The surface that the binder covers is mostly helical and comes from both ends of the target chain: a lysine-rich stretch near the N-terminus and a stretch rich in aromatic residues near the C-terminus. The target is a putative transposase from Faecalicoccus, a YhgA-like domain-containing protein, and the sequence here may be one domain of it.

Target: MNKDSKDSIIKKLFEDKEVFASFINGVIYQGKKILSSHHLKEINLSTISDSFKERIRDIVQVYQTGDEIFALYHNESQSVVDFSMVFRMMEYQAELYLKKFKENHRHREKLPPIISVVFYTGKEEWKQYRSLYECVQLSKEIEPWISDYKLYVFGCAQNEIEFDNMDLNFFVWGLKYSY

Starting design, a 74-residue minibinder: MKKKKKLKFLLSELDRLPEGFVLKFKAFMDFLDDKDDDDEEEDEEDYKFLKGFLKYFREQYEPIVKEIEEVLKE

The binder meets the target with two helices joined by a loop. Every structure and outcome here is computed, and none is measured. Each step mutates the incumbent, the best design so far, and is judged against it.

Step 1 is L54K, and of the two, incumbent and variant, the incumbent is predicted to be the better binder by far. Leu54, in binder helix 2, rests against target Asp167 and Phe170. With lysine there, the binder cannot be placed reliably on the target. Lysine might seem a good partner for the aspartate, but the cost of putting a charge against the phenylalanine ring probably outweighs any such pairing.

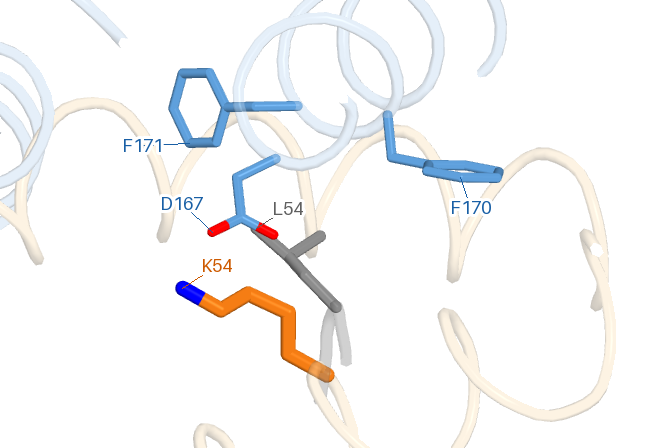
L54K laid onto the incumbent's pose, with the old side chain in gray, the new one in orange, and target Asp167, Phe170 and Phe171 in blue. These views use one predicted model apiece and draw its polar contacts as dashes; the discussion ignores those that don't recur across predictions.

Step 2, D38P, outperforms the incumbent in predicted binding. Asp38, in the binder's loop, only grazes target Lys3, whereas proline sits against target Ser5. Binder Glu40 also gains a salt bridge to target Lys12. Proline restricts the backbone, so it may steady this very acidic loop in a shape that suits the target. D38P is carried forward.

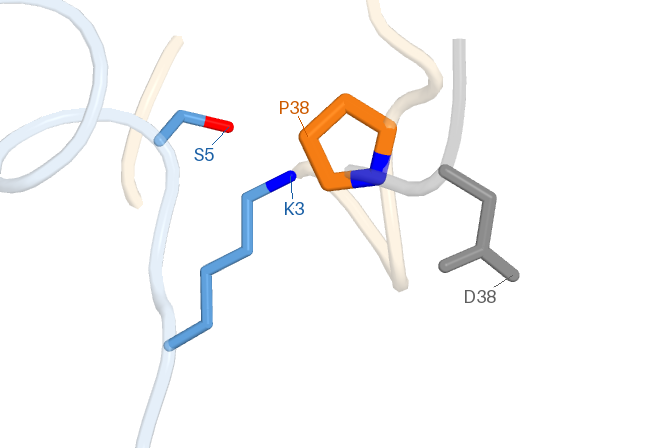
D38P beside target Lys3 and Ser5.

Step 3, Y47L, is flagged for a predicted loss of affinity. Tyr47, in binder helix 2, lies against target Ile9, Lys12 and Leu13 and forms a hydrogen bond to the Lys12 backbone. Leucine reaches the same residues but has no hydroxyl to make that bond. Binder Asp43 also stops packing against target Ser8, and binder Lys51 loses its salt bridge to target Asp167, which suggests that the smaller side chain seats the helix less well. Tyr47 stays.

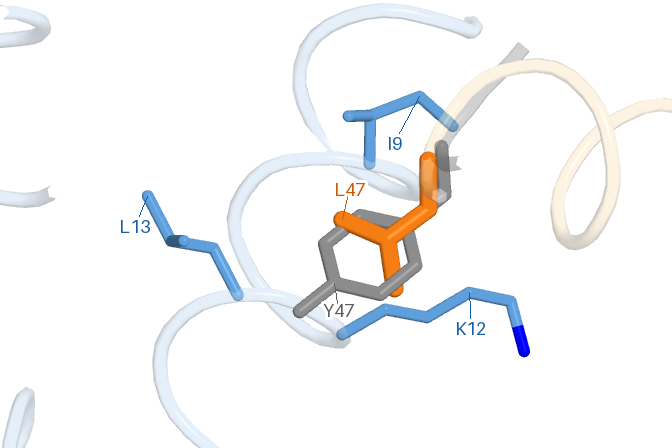
Y47L with target Ile9, Lys12 and Leu13.

In step 4, think of L32K as a large downgrade to modelled binding. Leu32, late in binder helix 1, nestles among target Ser5, Lys6 and Ile9. The variant has no dependable bound structure. A likely reason is that lysine takes a hydrophobic partner away from Ile9 while bringing positive charge close to Lys6.

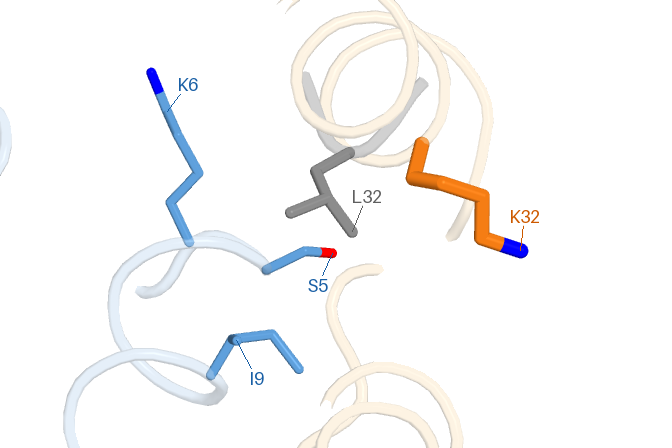
L32K laid onto the incumbent's pose, near target Ser5, Lys6 and Ile9.

Computed for F25V, in step 5, is much weaker binding to the target. Phe25, in binder helix 1, covers target Phe171, Gly174 and Leu175, and with valine no convincing complex emerges. Glycine leaves a hollow on a helix surface that a large ring can fill, and this incumbent may depend on that fit.

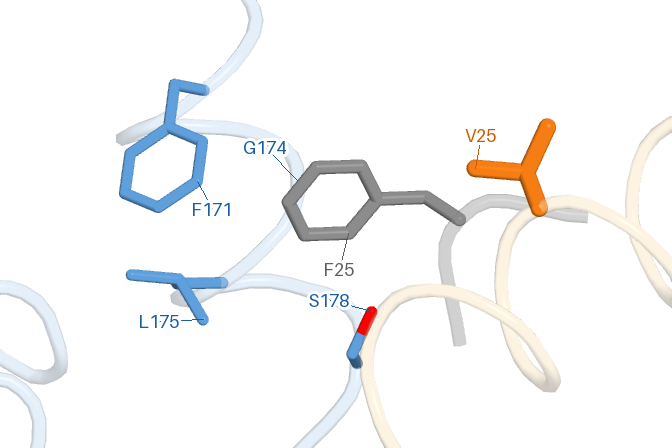
F25V laid onto the incumbent's pose, facing target Phe171, Gly174, Leu175 and Ser178.

What M29E produces in step 6 is far weaker predicted binding. Met29, a turn along binder helix 1 from Phe25, touches target Lys6 and Leu175. Glutamate could in principle pair with the lysine, yet the binder's position becomes uncertain. The site probably suits a flexible nonpolar chain better than a carboxylate, which would have to shed water next to the leucine.

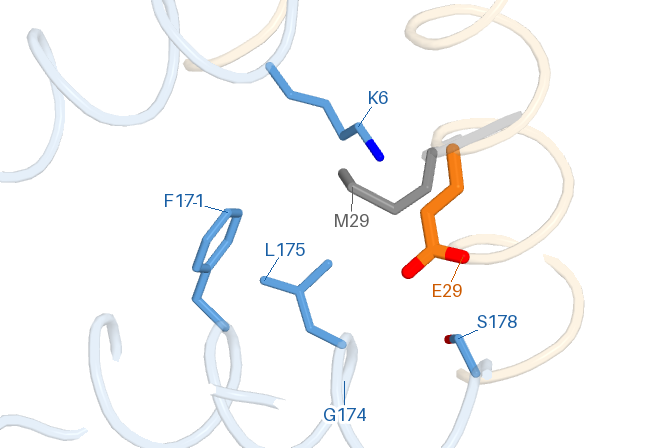
M29E laid onto the incumbent's pose, among target residues including Lys6, Phe171 and Leu175.

Step 7 sets F25S against the incumbent, and the incumbent is expected to bind far better. Serine is small and polar, with little to replace the binder ring's contact with target Phe171, Gly174 and Leu175. As with valine, no reliable pose is found, consistent with this incumbent needing the packing that Phe25 supplies.

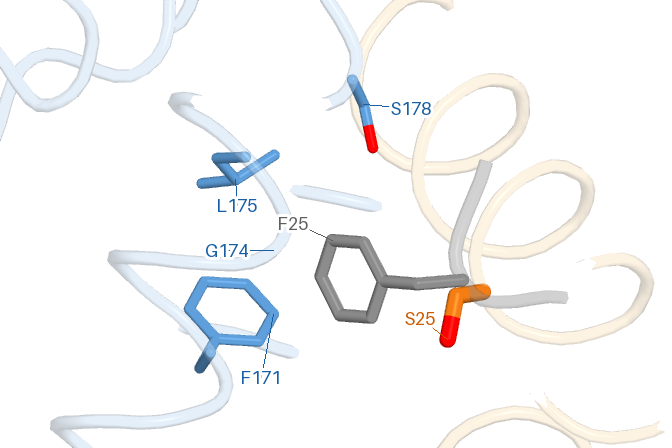
F25S laid onto the incumbent's pose, facing target Phe171, Gly174, Leu175 and Ser178.

Step 8, F25I, underperforms the incumbent by a wide computed margin. Isoleucine keeps binder position 25 hydrophobic opposite target Phe171, Gly174 and Leu175, but the complex is again poorly defined. Hydrophobicity alone seems insufficient in this background, so the reach or flat shape of the ring may matter.

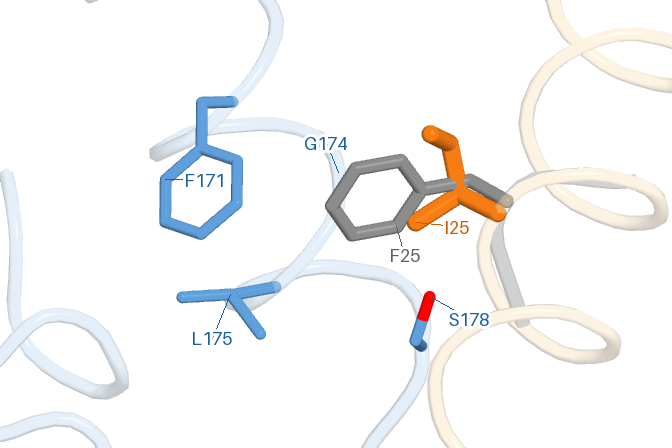
F25I laid onto the incumbent's pose, facing target Phe171, Gly174, Leu175 and Ser178.

In step 9, the flag on D33F is a large predicted loss of affinity. Asp33, at the end of binder helix 1, forms a salt bridge with target Lys6. Phenylalanine cannot form one, and the variant has no trustworthy placement. Charge pairing appears to be worth more here than added nonpolar surface, though the bulk of the ring could also interfere.

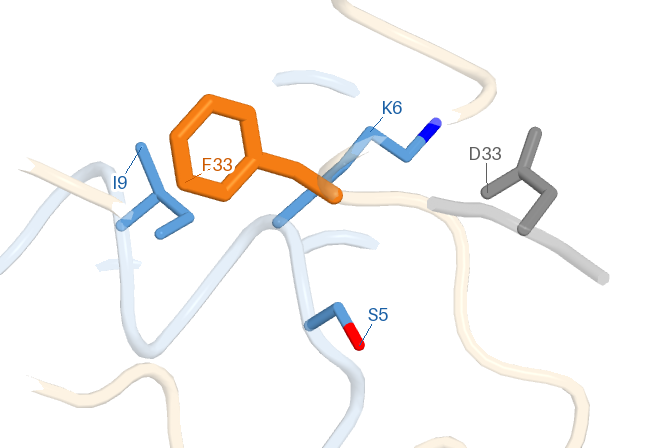
D33F laid onto the incumbent's pose, near target Ser5, Lys6 and Ile9.

Step 10, K51G, amounts to a steep downgrade in predicted binding. Lys51, in binder helix 2, makes salt bridges to target Asp16 and Asp167, linking the N-terminal and C-terminal parts of the site. Glycine removes the side chain and tends to destabilize helices. Either effect could explain why the variant finds no settled position, and this step does not separate them.

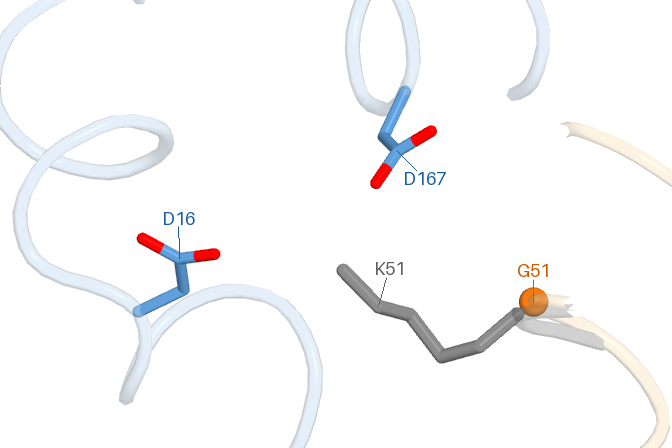
K51G laid onto the incumbent's pose, with target Asp16 and Asp167.

For step 11, E19K+D36G+D43V, the computation gives tighter binding to the target. Binder position 19, in helix 1, makes no consistent target contact as either glutamate or lysine. In the loop, Asp36 has none either, while Gly36 brushes target Lys3, Asp4 and Ser5. In helix 2, Asp43 touches target Ser8 and hydrogen-bonds to it, whereas Val43 gives up that bond and packs against both Ser8 and Lys12.

Elsewhere, binder Pro18 and Phe21 gain contact with target Trp173, while target Lys12 loses its salt bridge to binder Glu40 and its backbone hydrogen bond to binder Tyr47. New packing may more than repay the lost polar contacts, and the binder's reduced negative charge could contribute, but no single mutation can be given the credit. All three are carried forward.

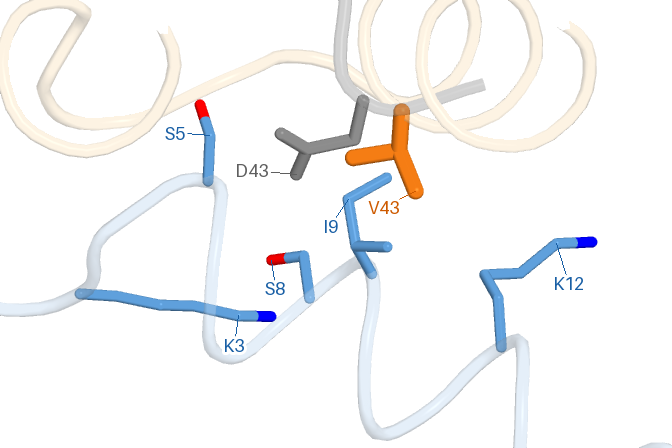
D43V with target Lys3, Ser5, Ser8, Ile9 and Lys12.

In step 12, P18K produces tighter modelled binding. Position 18, in binder helix 1, leans on target Trp173 both before and after, so the contacts do not explain the gain. Lysine can lie favorably along an indole ring, and replacing proline frees the backbone, but these are only possibilities. The variant becomes the incumbent.

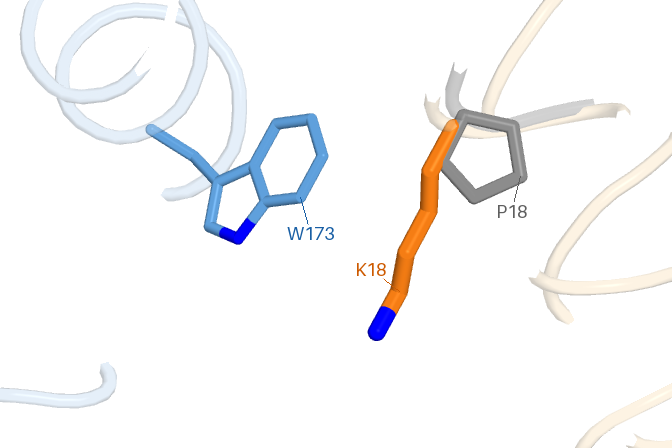
P18K beside target Trp173.

Step 13 is F25T, and neither the variant nor the incumbent is clearly the better predicted binder. Threonine keeps the contacts with target Gly174 and Leu175 but loses Phe171. Binder Phe28 and Asp33 gain packing against target Ile9 and Lys6, respectively, while binder Tyr47 and Lys51 lose theirs against target Ile9 and Asp167.

Threonine resembles valine in shape and serine in polarity, so neither property easily explains why it fares so differently. It does, however, enter a later incumbent, whose added contacts with target Trp173 may make the ring at binder position 25 less necessary. Side chain and background both differ, so this remains an inference. Phe25 is retained.

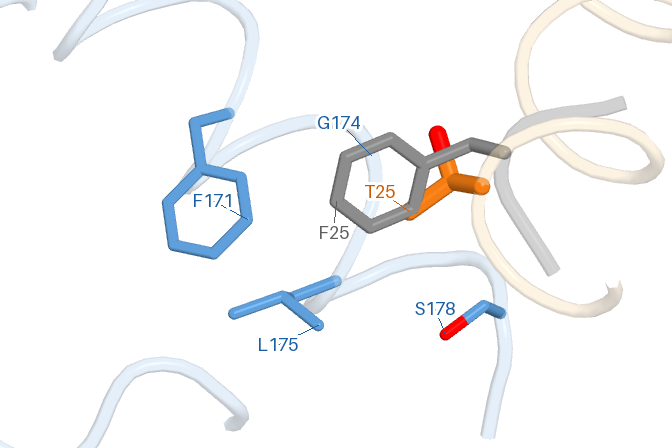
F25T facing target Phe171, Gly174, Leu175 and Ser178.

Step 14, K35A, roughly matches the incumbent in computed binding. Lys35, in the binder's loop, rests against target Ser5, which alanine only just reaches. Neither that contact nor the positive charge seems to contribute much. The incumbent is unchanged.

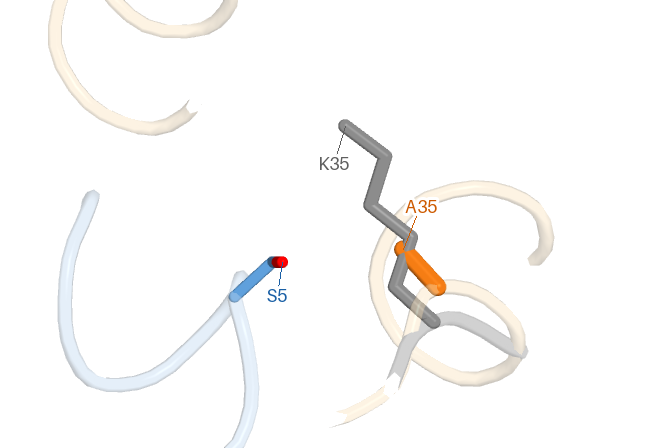
K35A beside target Ser5.

Step 15, R58M, is flagged as making little difference to predicted affinity. Arg58, in binder helix 2, lies across target Met166 and Phe170 and forms a salt bridge with Asp167. Methionine preserves the packing without the bridge. The long side chain may therefore matter more than its charge, perhaps because binder Lys51 also pairs with target Asp167. Arg58 stays.

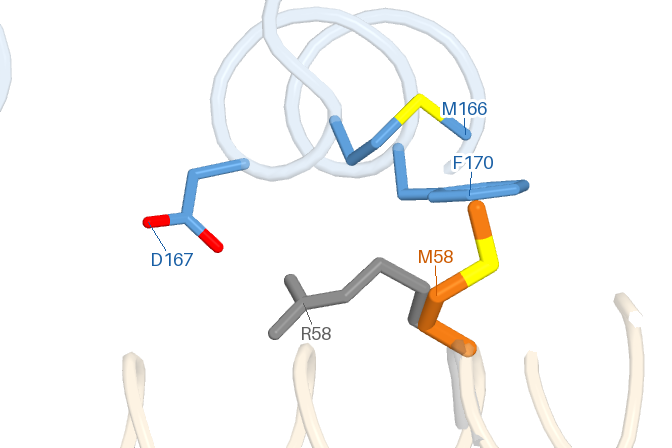
R58M with target Met166, Asp167 and Phe170.

In step 16, think of L50Q as a downgrade to expected binding. Leu50, in binder helix 2, touches target Phe171, and so does glutamine. Next door, however, binder Lys51 loses its salt bridge to target Asp16 and its packing against Asp167. A polar amide is probably a poorer partner for the ring and may unsettle this turn of the helix. Leu50 is kept.

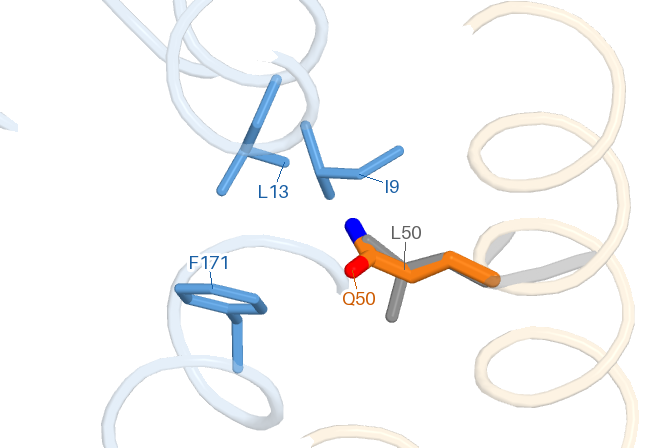
L50Q with target Ile9, Leu13 and Phe171.

The best design overall is the incumbent from step 12, which carries P18K+E19K+D36G+D38P+D43V. It is predicted to bind far better than the starting design, and its interface is modelled with confidence.

Final design: MKKKKKLKFLLSELDRLKKGFVLKFKAFMDFLDDKGDPDEEEVEEDYKFLKGFLKYFREQYEPIVKEIEEVLKE

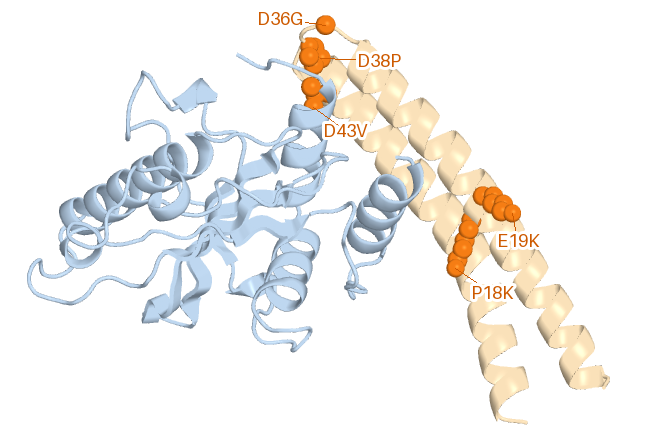
The whole final complex, with the target in pale blue, the binder in pale orange, and the side chains that differ from the start as orange spheres.

The predictions favor a binder that lays a nonpolar face across both parts of the site. On binder helix 1, that means Met29 against target Leu175 and Leu32 against target Ile9. On helix 2, it means Leu50 and Leu54 over target Phe170 and Phe171, with tyrosine preferred to leucine at position 47, against target Ile9, Lys12 and Leu13. Phenylalanine is the safest choice at binder position 25, over target Gly174, although threonine does about as well in the final background.

Around this core, the predictions favor complementary charges: binder Asp33 for target Lys6, and binder Lys51 for target Asp16 and Asp167. Binder position 58 accepts a long side chain with or without charge, and position 35 tolerates alanine. Proline at binder position 38 and lysine at 18, beside target Trp173, each improve predicted binding, while Lys19, Gly36 and Val43 are supported only as a set. The changes to avoid in the binder are charges at positions 29, 32 and 54, a polar side chain at 50, and replacements that remove the salt bridges at 33 and 51. Valine, serine and isoleucine at position 25 are also strongly disfavored, at least in a design that lacks the contacts with target Trp173.